# Mutating a nanobody against an LprI domain protein

The target is the lysozyme inhibitor LprI N-terminal domain-containing protein.

Target sequence: MKTIIHTSTLFFSCLFSLAFATASHAASFNCAAAKTVTEHTICDTRSLNDADVKMATTYNIVRHLVPMGTRSIIQDQQIKWLKLRDDCRDSVSCLTDVYKMQQQRLDKYMSRIYQQGPF

Starting nanobody (VHH), numbered sequentially along the chain: QVQLVESGGGLVQAGGSLRLSCAASGFTFKFSISGWYRQAPGKQRELVAAIFSAGIIIYADFVEGRFTISRGNAKNTVYLQMNSLSVEDTAVYYCATLVYPRGGGPKEYWGQGTQVTVSS

The predicted pose of the binder on its target:
Amino acid sequence: MKTIIHTSTLFFSCLFSLAFATASHAASFNCAAAKTVTEHTICDTRSLNDADVKMATTYNIVRHLVPMGTRSIIQDQQIKWLKLRDDCRDSVSCLTDVYKMQQQRLDKYMSRIYQQGPF
Amino acid sequence: QVQLVESGGGLVQAGGSLRLSCAASGFTFKFSISGWYRQAPGKQRELVAAIFSAGIIIYADFVEGRFTISRGNAKNTVYLQMNSLSVEDTAVYYCATLVYPRGGGPKEYWGQGTQVTVSS
Repeated sequence: MKTIIHTSTLFFSCLFSLAFATASHAASFNCAAAKTVTEHTICDTRSLNDADVKMATTYNIVRHLVPMGTRSIIQDQQIKWLKLRDDCRDSVSCLTDVYKMQQQRLDKYMSRIYQQGPF
Repeated sequence: QVQLVESGGGLVQAGGSLRLSCAASGFTFKFSISGWYRQAPGKQRELVAAIFSAGIIIYADFVEGRFTISRGNAKNTVYLQMNSLSVEDTAVYYCATLVYPRGGGPKEYWGQGTQVTVSS
């Protein structure tokens, strides 16, 4: 009766996948798992949450559409930007400014993609 | 009491240079996030440059390598060196700082602004 055991294993795997889905995500991180004061501030401030969703969406589009060498540069810049963002701690005005500047940088990559087609 | 005093603005010909200074009292720039903003007539105030507590610096895209922010900790002063100025740089420039007092959240302080006018 090993066929029943394999069927139960597949069923368990489907349930396990569903258990990881949560409704409380910001686009770049899970607000239900927010740990830092900066993460809490972004989650609790509608304009910052919206800015994070927009930034993360733009970042994901850009890094999938640019050549591999450019992708590495954008990824390294994103890591450095996240450290700079966290230096704002719980200042809404500081966070607003750093999200605006990162969005402007990513939008320049988007502009080049539009002008040159897919790449 | 926290005070920010800007100086170094004025009239300059296009292609010229100016050095803005922001002297602080009542706190130390070394442990704050400080920056320069500008506002031209009929436009929203925009960030020009900022220096973060760890010394990381950011510039707005329109700066294009022409401006340099620095912090003189011995004089408790933040500077903005502006080179290759153009008419589009004409604005009131404001020094601003974000201070983290003990036992409270961050507080923003602003200077009164200094006029920069670039003539063609």

All structures and effects on binding described here are computed predictions, not laboratory measurements.

## Mutant 1: F52Y and P106R

Can F52Y with P106R be regarded as beneficial for engaging the target?

Prediction: No, the pair is expected to be detrimental relative to the starting design, our first baseline. It adds a hydroxyl to an aromatic ring in CDR2 and replaces a rigid CDR3 proline with a flexible, positive arginine. Neither design is placed reliably on the target, so contacts cannot explain the drop. The baseline stays.

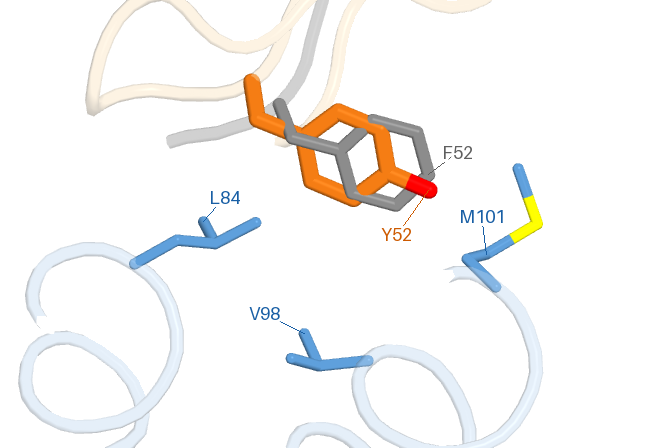
F52Y with target L84, V98 and M101, the old binder laid onto the new pose, showing the old side chain in gray, the new in orange and target residues in blue. Each close-up shows one of several predicted models, with close polar atoms joined by dashes; a bond that most other predictions lack is treated as absent in the text.

## Mutant 2: F52T

After F52T, does the nanobody bind more or less avidly?

Prediction: Less avidly, the model suggests. A large CDR2 ring gives way to a small, polar threonine. The binding position is uncertain before and after, leaving the cause open, and the baseline is unchanged.

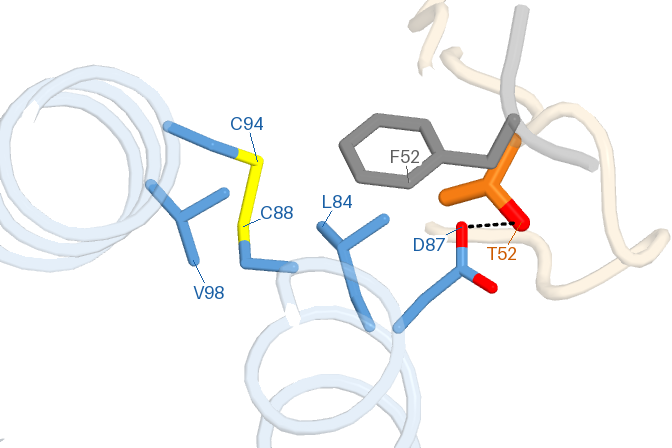
F52T with target L84, D87, C88, C94 and V98.

## Mutant 3: F52N and I58N

I'm deciding whether to order the F52N, I58N mutant. Does it bind better or worse than the baseline?

Prediction: Worse; computed binding drops. Two hydrophobic CDR2 side chains become polar amides, but there are no trustworthy contacts to compare. The mutant is set aside.

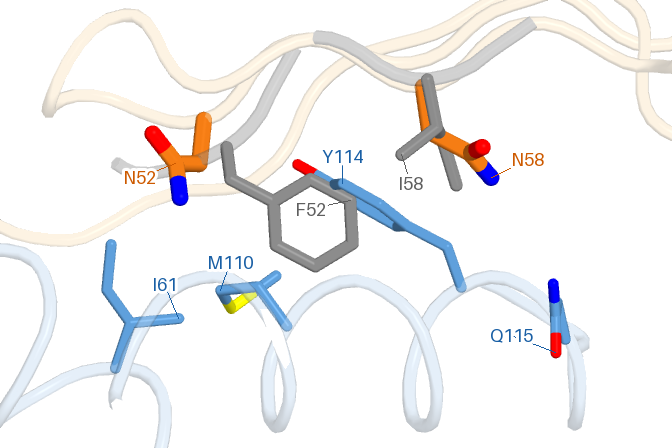
F52N and I58N with target I61, M110, Y114 and Q115, the old binder overlaid on the new pose.

## Mutant 4: F52I and S53D

Can F52I with S53D be considered helpful for binding?

Prediction: No, it is modelled as harmful. Binder position 52 stays hydrophobic but loses its ring, and its CDR2 neighbor gains a negative charge. How the nanobody docks remains unresolved, so the reason is unknown. The baseline stands.

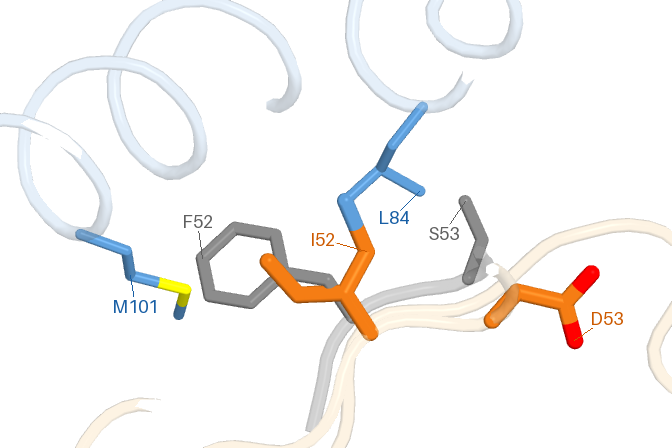
F52I and S53D with target L84 and M101, the old binder overlaid on the new pose.

## Mutant 5: Y100V and E108Y

With Y100V and E108Y, is the target bound more or less avidly?

Prediction: Less avidly, as modelled. CDR3 loses a ring at one position and gains one in place of an acid at another. Without a dependable pose, the loss cannot be traced to a contact. The mutant is dropped.

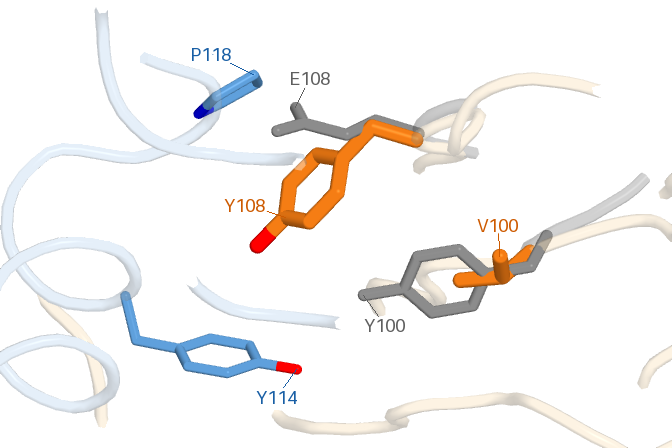
Y100V and E108Y with target Y114 and P118, the old binder overlaid on the new pose.

## Mutant 6: F52T and L98F

I'm thinking of ordering F52T with L98F. Is it better or worse than the baseline?

Prediction: Worse; expected binding falls. The mutations remove bulk from CDR2 and add an aromatic ring to CDR3. The interface is too uncertain to interpret, and the baseline holds.

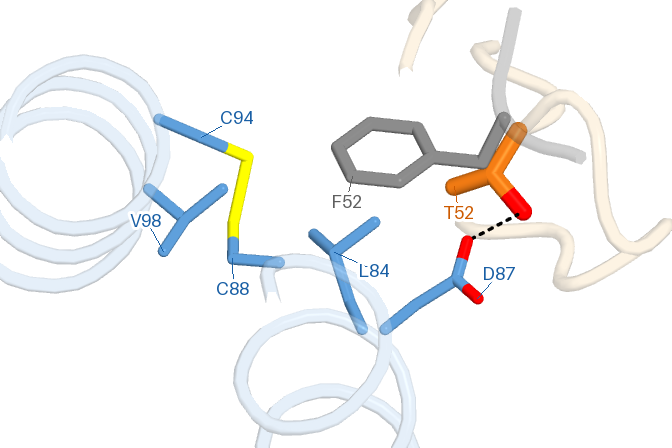
F52T with target L84, D87, C88, C94 and V98.

## Mutant 7: I33F and S53K

Do I33F and S53K benefit engagement of the target?

Prediction: No, together they are predicted to hinder it. CDR1 gains a bulky ring and CDR2 a long, positive side chain, with no credible binding geometry to explain the result. The starting design remains the baseline.

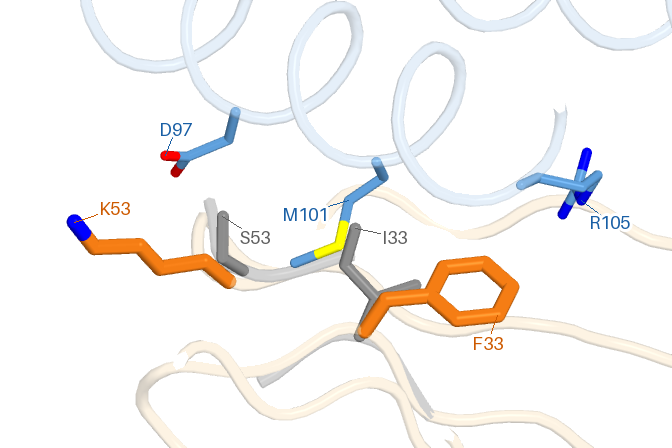
S53K and I33F with target D97, M101 and R105, the old binder overlaid on the new pose.

## Mutant 8: Y100R and P106A

After Y100R and P106A, does the nanobody bind more or less avidly?

Prediction: Far more avidly, the model suggests. Where the baseline has no reliable placement, this mutant settles on a defined site. In CDR3, R100 forms a salt bridge with target D87, hydrogen bonds to that residue's backbone and lies against target R89. Binder A106 makes a backbone hydrogen bond to target D90 and rests on target S91.

Arginine plausibly supplies a charge partner that tyrosine cannot, while replacing proline frees a backbone NH and may help CDR3 fit the target's loop. Neither mutation can be credited alone. Both enter the baseline.

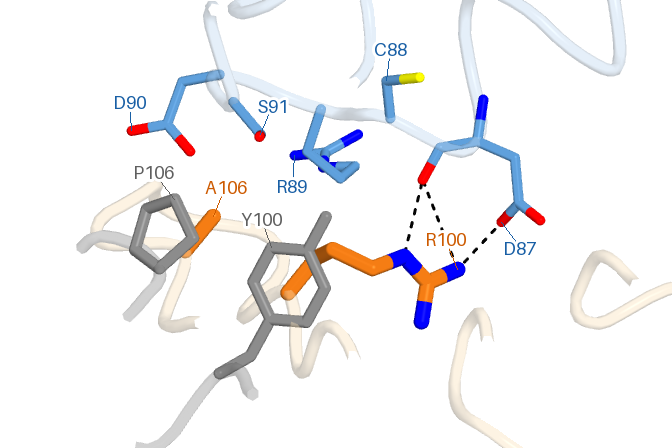
Y100R and P106A with target D87, C88, R89, D90 and S91.

## Mutant 9: A54M and E108D

If I order the A54M, E108D mutant, should I expect better or worse binding than the baseline?

Prediction: Much worse; computed binding drops sharply. In CDR2, A54 grazes target D87, whereas the longer methionine finds no stable partner. In CDR3, D108 keeps the hydrogen bond that E108 makes to target S93. Elsewhere, binder Y37 gains contact with target D97 and binder F52 loses target C94. These shifts hint at a disturbed fit but do not clearly explain so large a loss. Neither mutation is kept.

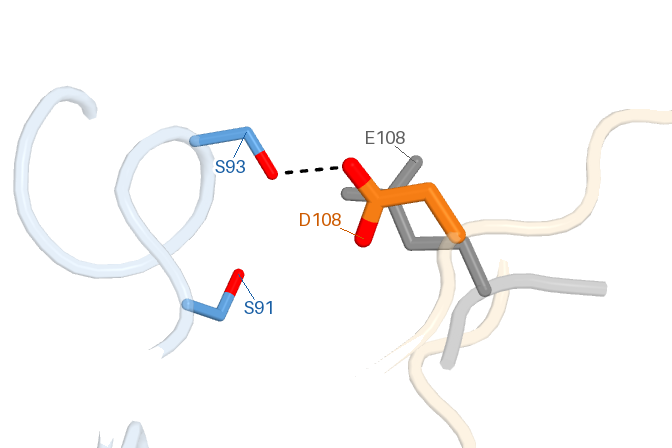
E108D with target S91 and S93.

## Mutant 10: I58N

Can I58N be regarded as beneficial on this baseline?

Prediction: No, it is expected to be strongly detrimental. I58 in CDR2 lies against target M101, and with asparagine the nanobody no longer docks convincingly. This particular baseline may depend on that hydrophobic contact. The mutant is set aside.

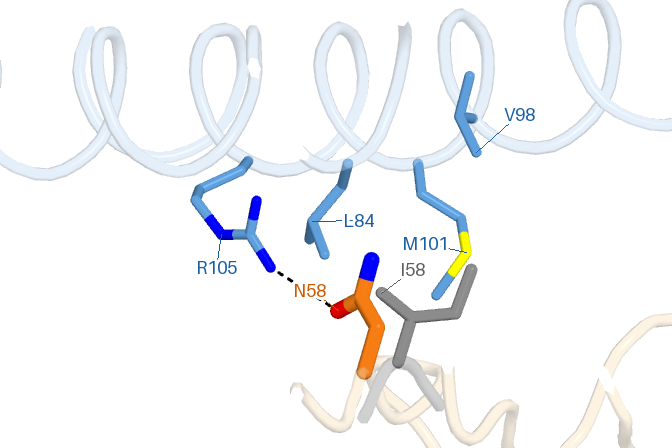
I58N with target L84, V98, M101 and R105.

## Mutant 11: F52T and Y59F

After F52T and Y59F, is binding more or less avid?

Prediction: More avid, as modelled. Both mutations lie in CDR2. T52 keeps the phenylalanine's contacts with target L84 and D87 but gives up C94 and V98. Binder F59 brushes target M101, as the tyrosine does, and now also R105. Binder I33, Y37 and I56 gain contact with target L84, D97 and K83, respectively, while hydrogen bonds from binder S53 and R100 to target D87 disappear.

A smaller residue 52 may let its neighbors settle closer. Yet F52T alone is unfavorable in the starting design, so any benefit from it would depend on context, and Y59F may contribute. Both join the baseline.

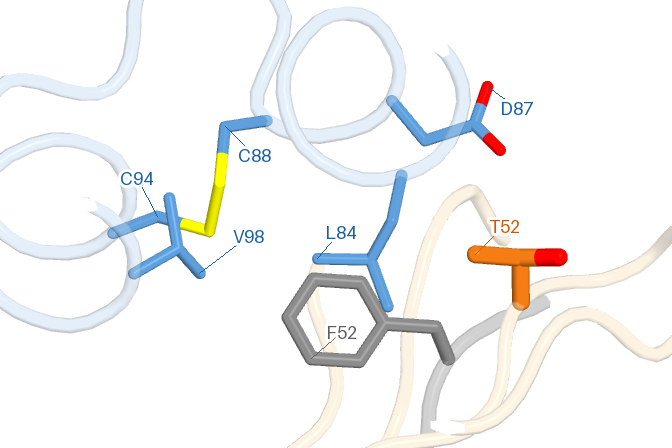
F52T with target L84, D87, C88, C94 and V98.

## Mutant 12: I58T

I'm weighing an order for I58T. Does it bind better or worse than the baseline?

Prediction: Neither; predicted binding is about the same. Binder I58 now sits against target W81, L84, M101 and R105. Threonine loses W81, keeps L84 and M101, and hydrogen bonds to R105, while binder L47 loses contact with target D97. The new polar bond may offset the reduced packing. The baseline keeps isoleucine.

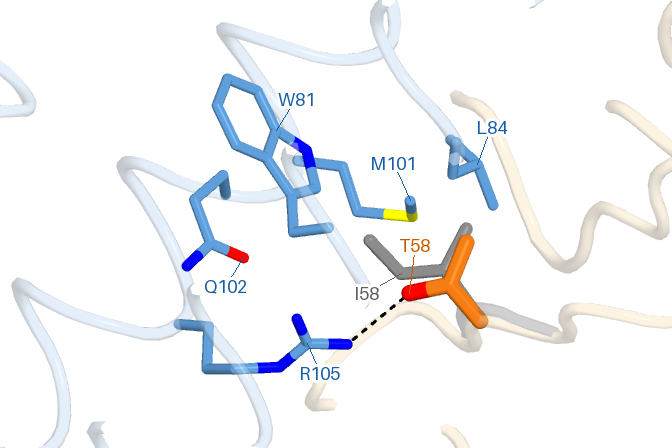
I58T with target W81, L84, M101, Q102 and R105.

## Mutant 13: I58H

Is I58H beneficial for engaging the target?

Prediction: No, it is modelled as highly detrimental. Histidine retains target W81 and L84, touches K80 and hydrogen bonds to its backbone, but loses the isoleucine's contacts with target M101 and R105. Binder R45 gains a salt bridge to target D97, while binder L47, T52 and I56 part from target D97, D87 and L84, respectively. The rigid ring may be too bulky to fit without displacing its neighbors. It is not adopted.

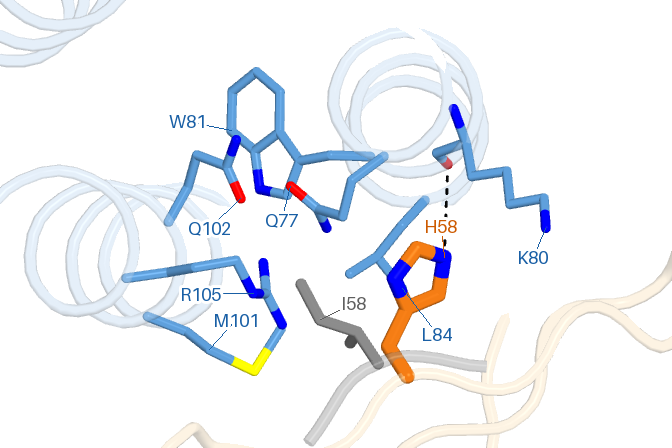
I58H with target Q77, K80, W81, L84, M101, Q102 and R105.

## Mutant 14: I56L and G104E

With I56L and G104E, does the nanobody bind more or less avidly?

Prediction: Far less avidly, the model suggests. In the baseline, I56 of CDR2 rests on target K80, K83 and L84, while G104 of CDR3 has no lasting contact. The mutant has no dependable pose. Leucine's different branching could spoil the packing, or glutamate could restrict a loop that needs glycine's flexibility. The effects cannot be separated, and both mutations are dropped.

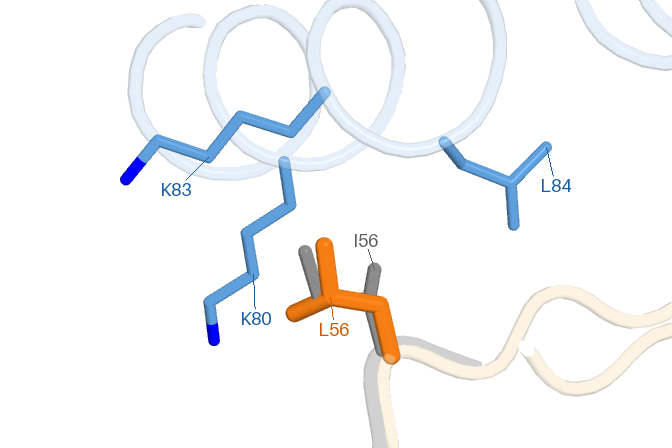
I56L with target K80, K83 and L84.

## Mutant 15: G104D and G105E

I'm considering ordering G104D with G105E. Is it better or worse than the baseline?

Prediction: Much worse; expected binding falls steeply. Unlike the glycine, binder D104 reaches target V37 and forms a salt bridge with target R89. Binder residue 105 only skims target D90, before and after. The added contacts do not explain the loss. Possibly CDR3 needs flexible glycines, or extra negative charge is unwelcome near target D90. The baseline stays.

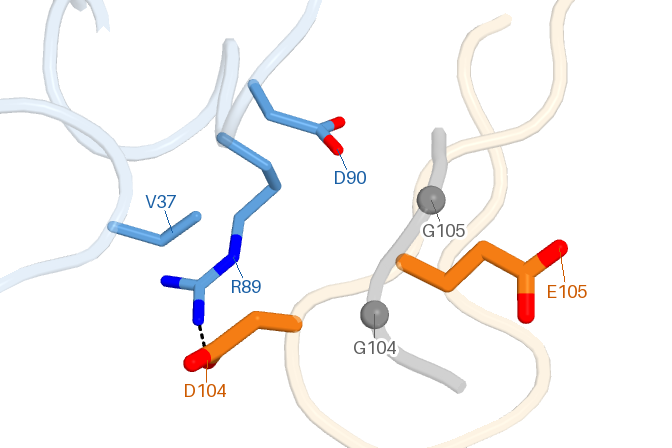
G104D and G105E with target V37, R89 and D90.

## Mutant 16: I58N

Can I58N be regarded as beneficial on the baseline carrying T52 and F59?

Prediction: Yes, it is predicted to be beneficial. Of the isoleucine's target partners W81, L84, M101 and R105, asparagine keeps L84, and its amide hydrogen bonds to target Q77 and the backbone of K80. Binder Q44 gains a hydrogen bond to target K100, and binder A50 and A60 meet target L84 and M101, respectively. Binder L47 loses target D97, and binder I56 loses target L84.

The same mutation is strongly unfavorable in mutant 10, which differs only at binder positions 52 and 59. F52T and Y59F may seat CDR2 so that the amide can find polar partners. I58N joins the baseline.

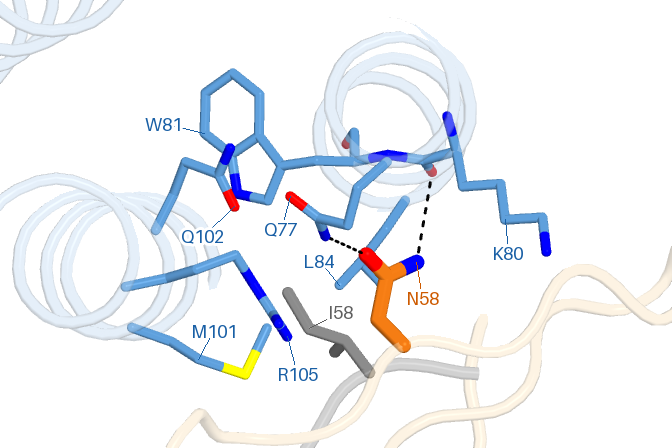
I58N with target Q77, K80, W81, L84, M101, Q102 and R105.

## Mutant 17: I33L

After I33L, is the target bound more or less avidly?

Prediction: More avidly, as modelled. This CDR1 residue touches target L84, D87 and C88 both before and after, while binder N58 gains a hydrogen bond to target R105. Leucine's shape may fit the same patch more comfortably, though its unchanged partners leave that uncertain. I33L is carried forward.

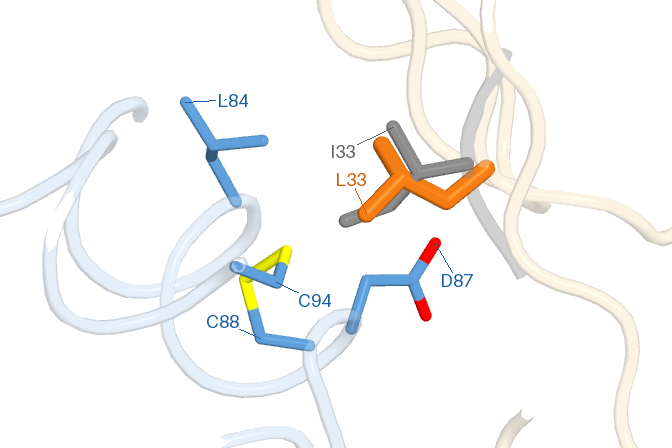
I33L with target L84, D87, C88 and C94.

## Mutant 18: F59Y and R100K

Before I order F59Y with R100K, does it bind better or worse than the baseline?

Prediction: Neither; computed binding is about level. Binder residue 59 hydrogen bonds to target R105 through its backbone with either ring. In CDR3, lysine preserves the arginine's salt bridge to target D87 and its contact with the like-charged target R89. Binder N58 and E108 lose hydrogen bonds to target R105 and S93, respectively, and binder D61 loses contact with target Q104, at no evident net cost. Positive charge may be what matters at position 100. The baseline is retained.

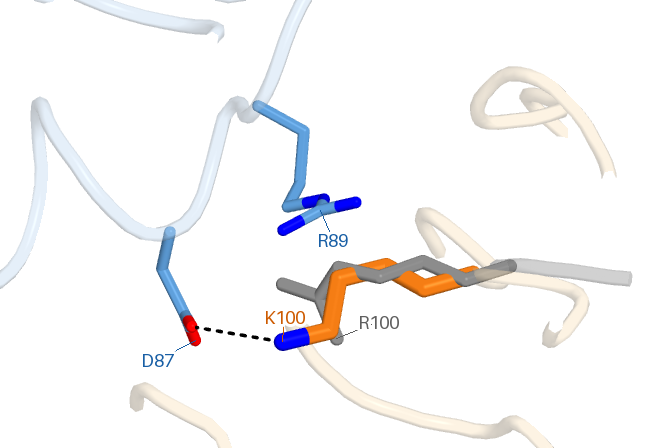
R100K with target D87 and R89.

## The final design: I33L, F52T, I58N, Y59F, Y100R and P106A

Mutant 17 is the best overall, with a confidently modelled interface and far better predicted binding than the start.

Final sequence: QVQLVESGGGLVQAGGSLRLSCAASGFTFKFSLSGWYRQAPGKQRELVAAITSAGIINFADFVEGRFTISRGNAKNTVYLQMNSLSVEDTAVYYCATLVRPRGGGAKEYWGQGTQVTVSS

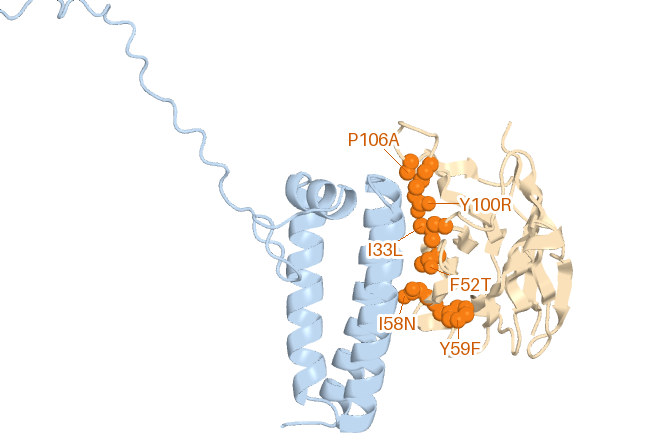
The final complex, with the target in pale blue, the binder in pale orange and side chains that differ from the start as orange spheres.

## What does this target want from a binder?

On the target's helices, the predictions favor modestly sized side chains. Binder L33, A50, T52 and N58 gather around target L84, binder I56 lies on target K80 and K83, and framework L47 covers target V98 and M101. Once T52 and F59 are present, position 58 does best with asparagine and tolerates isoleucine or threonine. Polar framework residues Y37, Q44 and E64 pair with target D97, K100 and K108, respectively.

At target D87 and the following loop, the predictions favor arginine or lysine at binder position 100, together with alanine at 106, whose backbone bonds to target D90. In the final model, binder S53 also hydrogen bonds to target D87, and binder E108 to target S91 and S93.

They disfavor histidine at binder position 58, acids replacing the glycines at 104 and 105 together, and the pairs A54M with E108D and I56L with G104E. An added salt bridge does not ensure better predicted binding, and a mutation disfavored on one baseline can be favored once its neighbors change.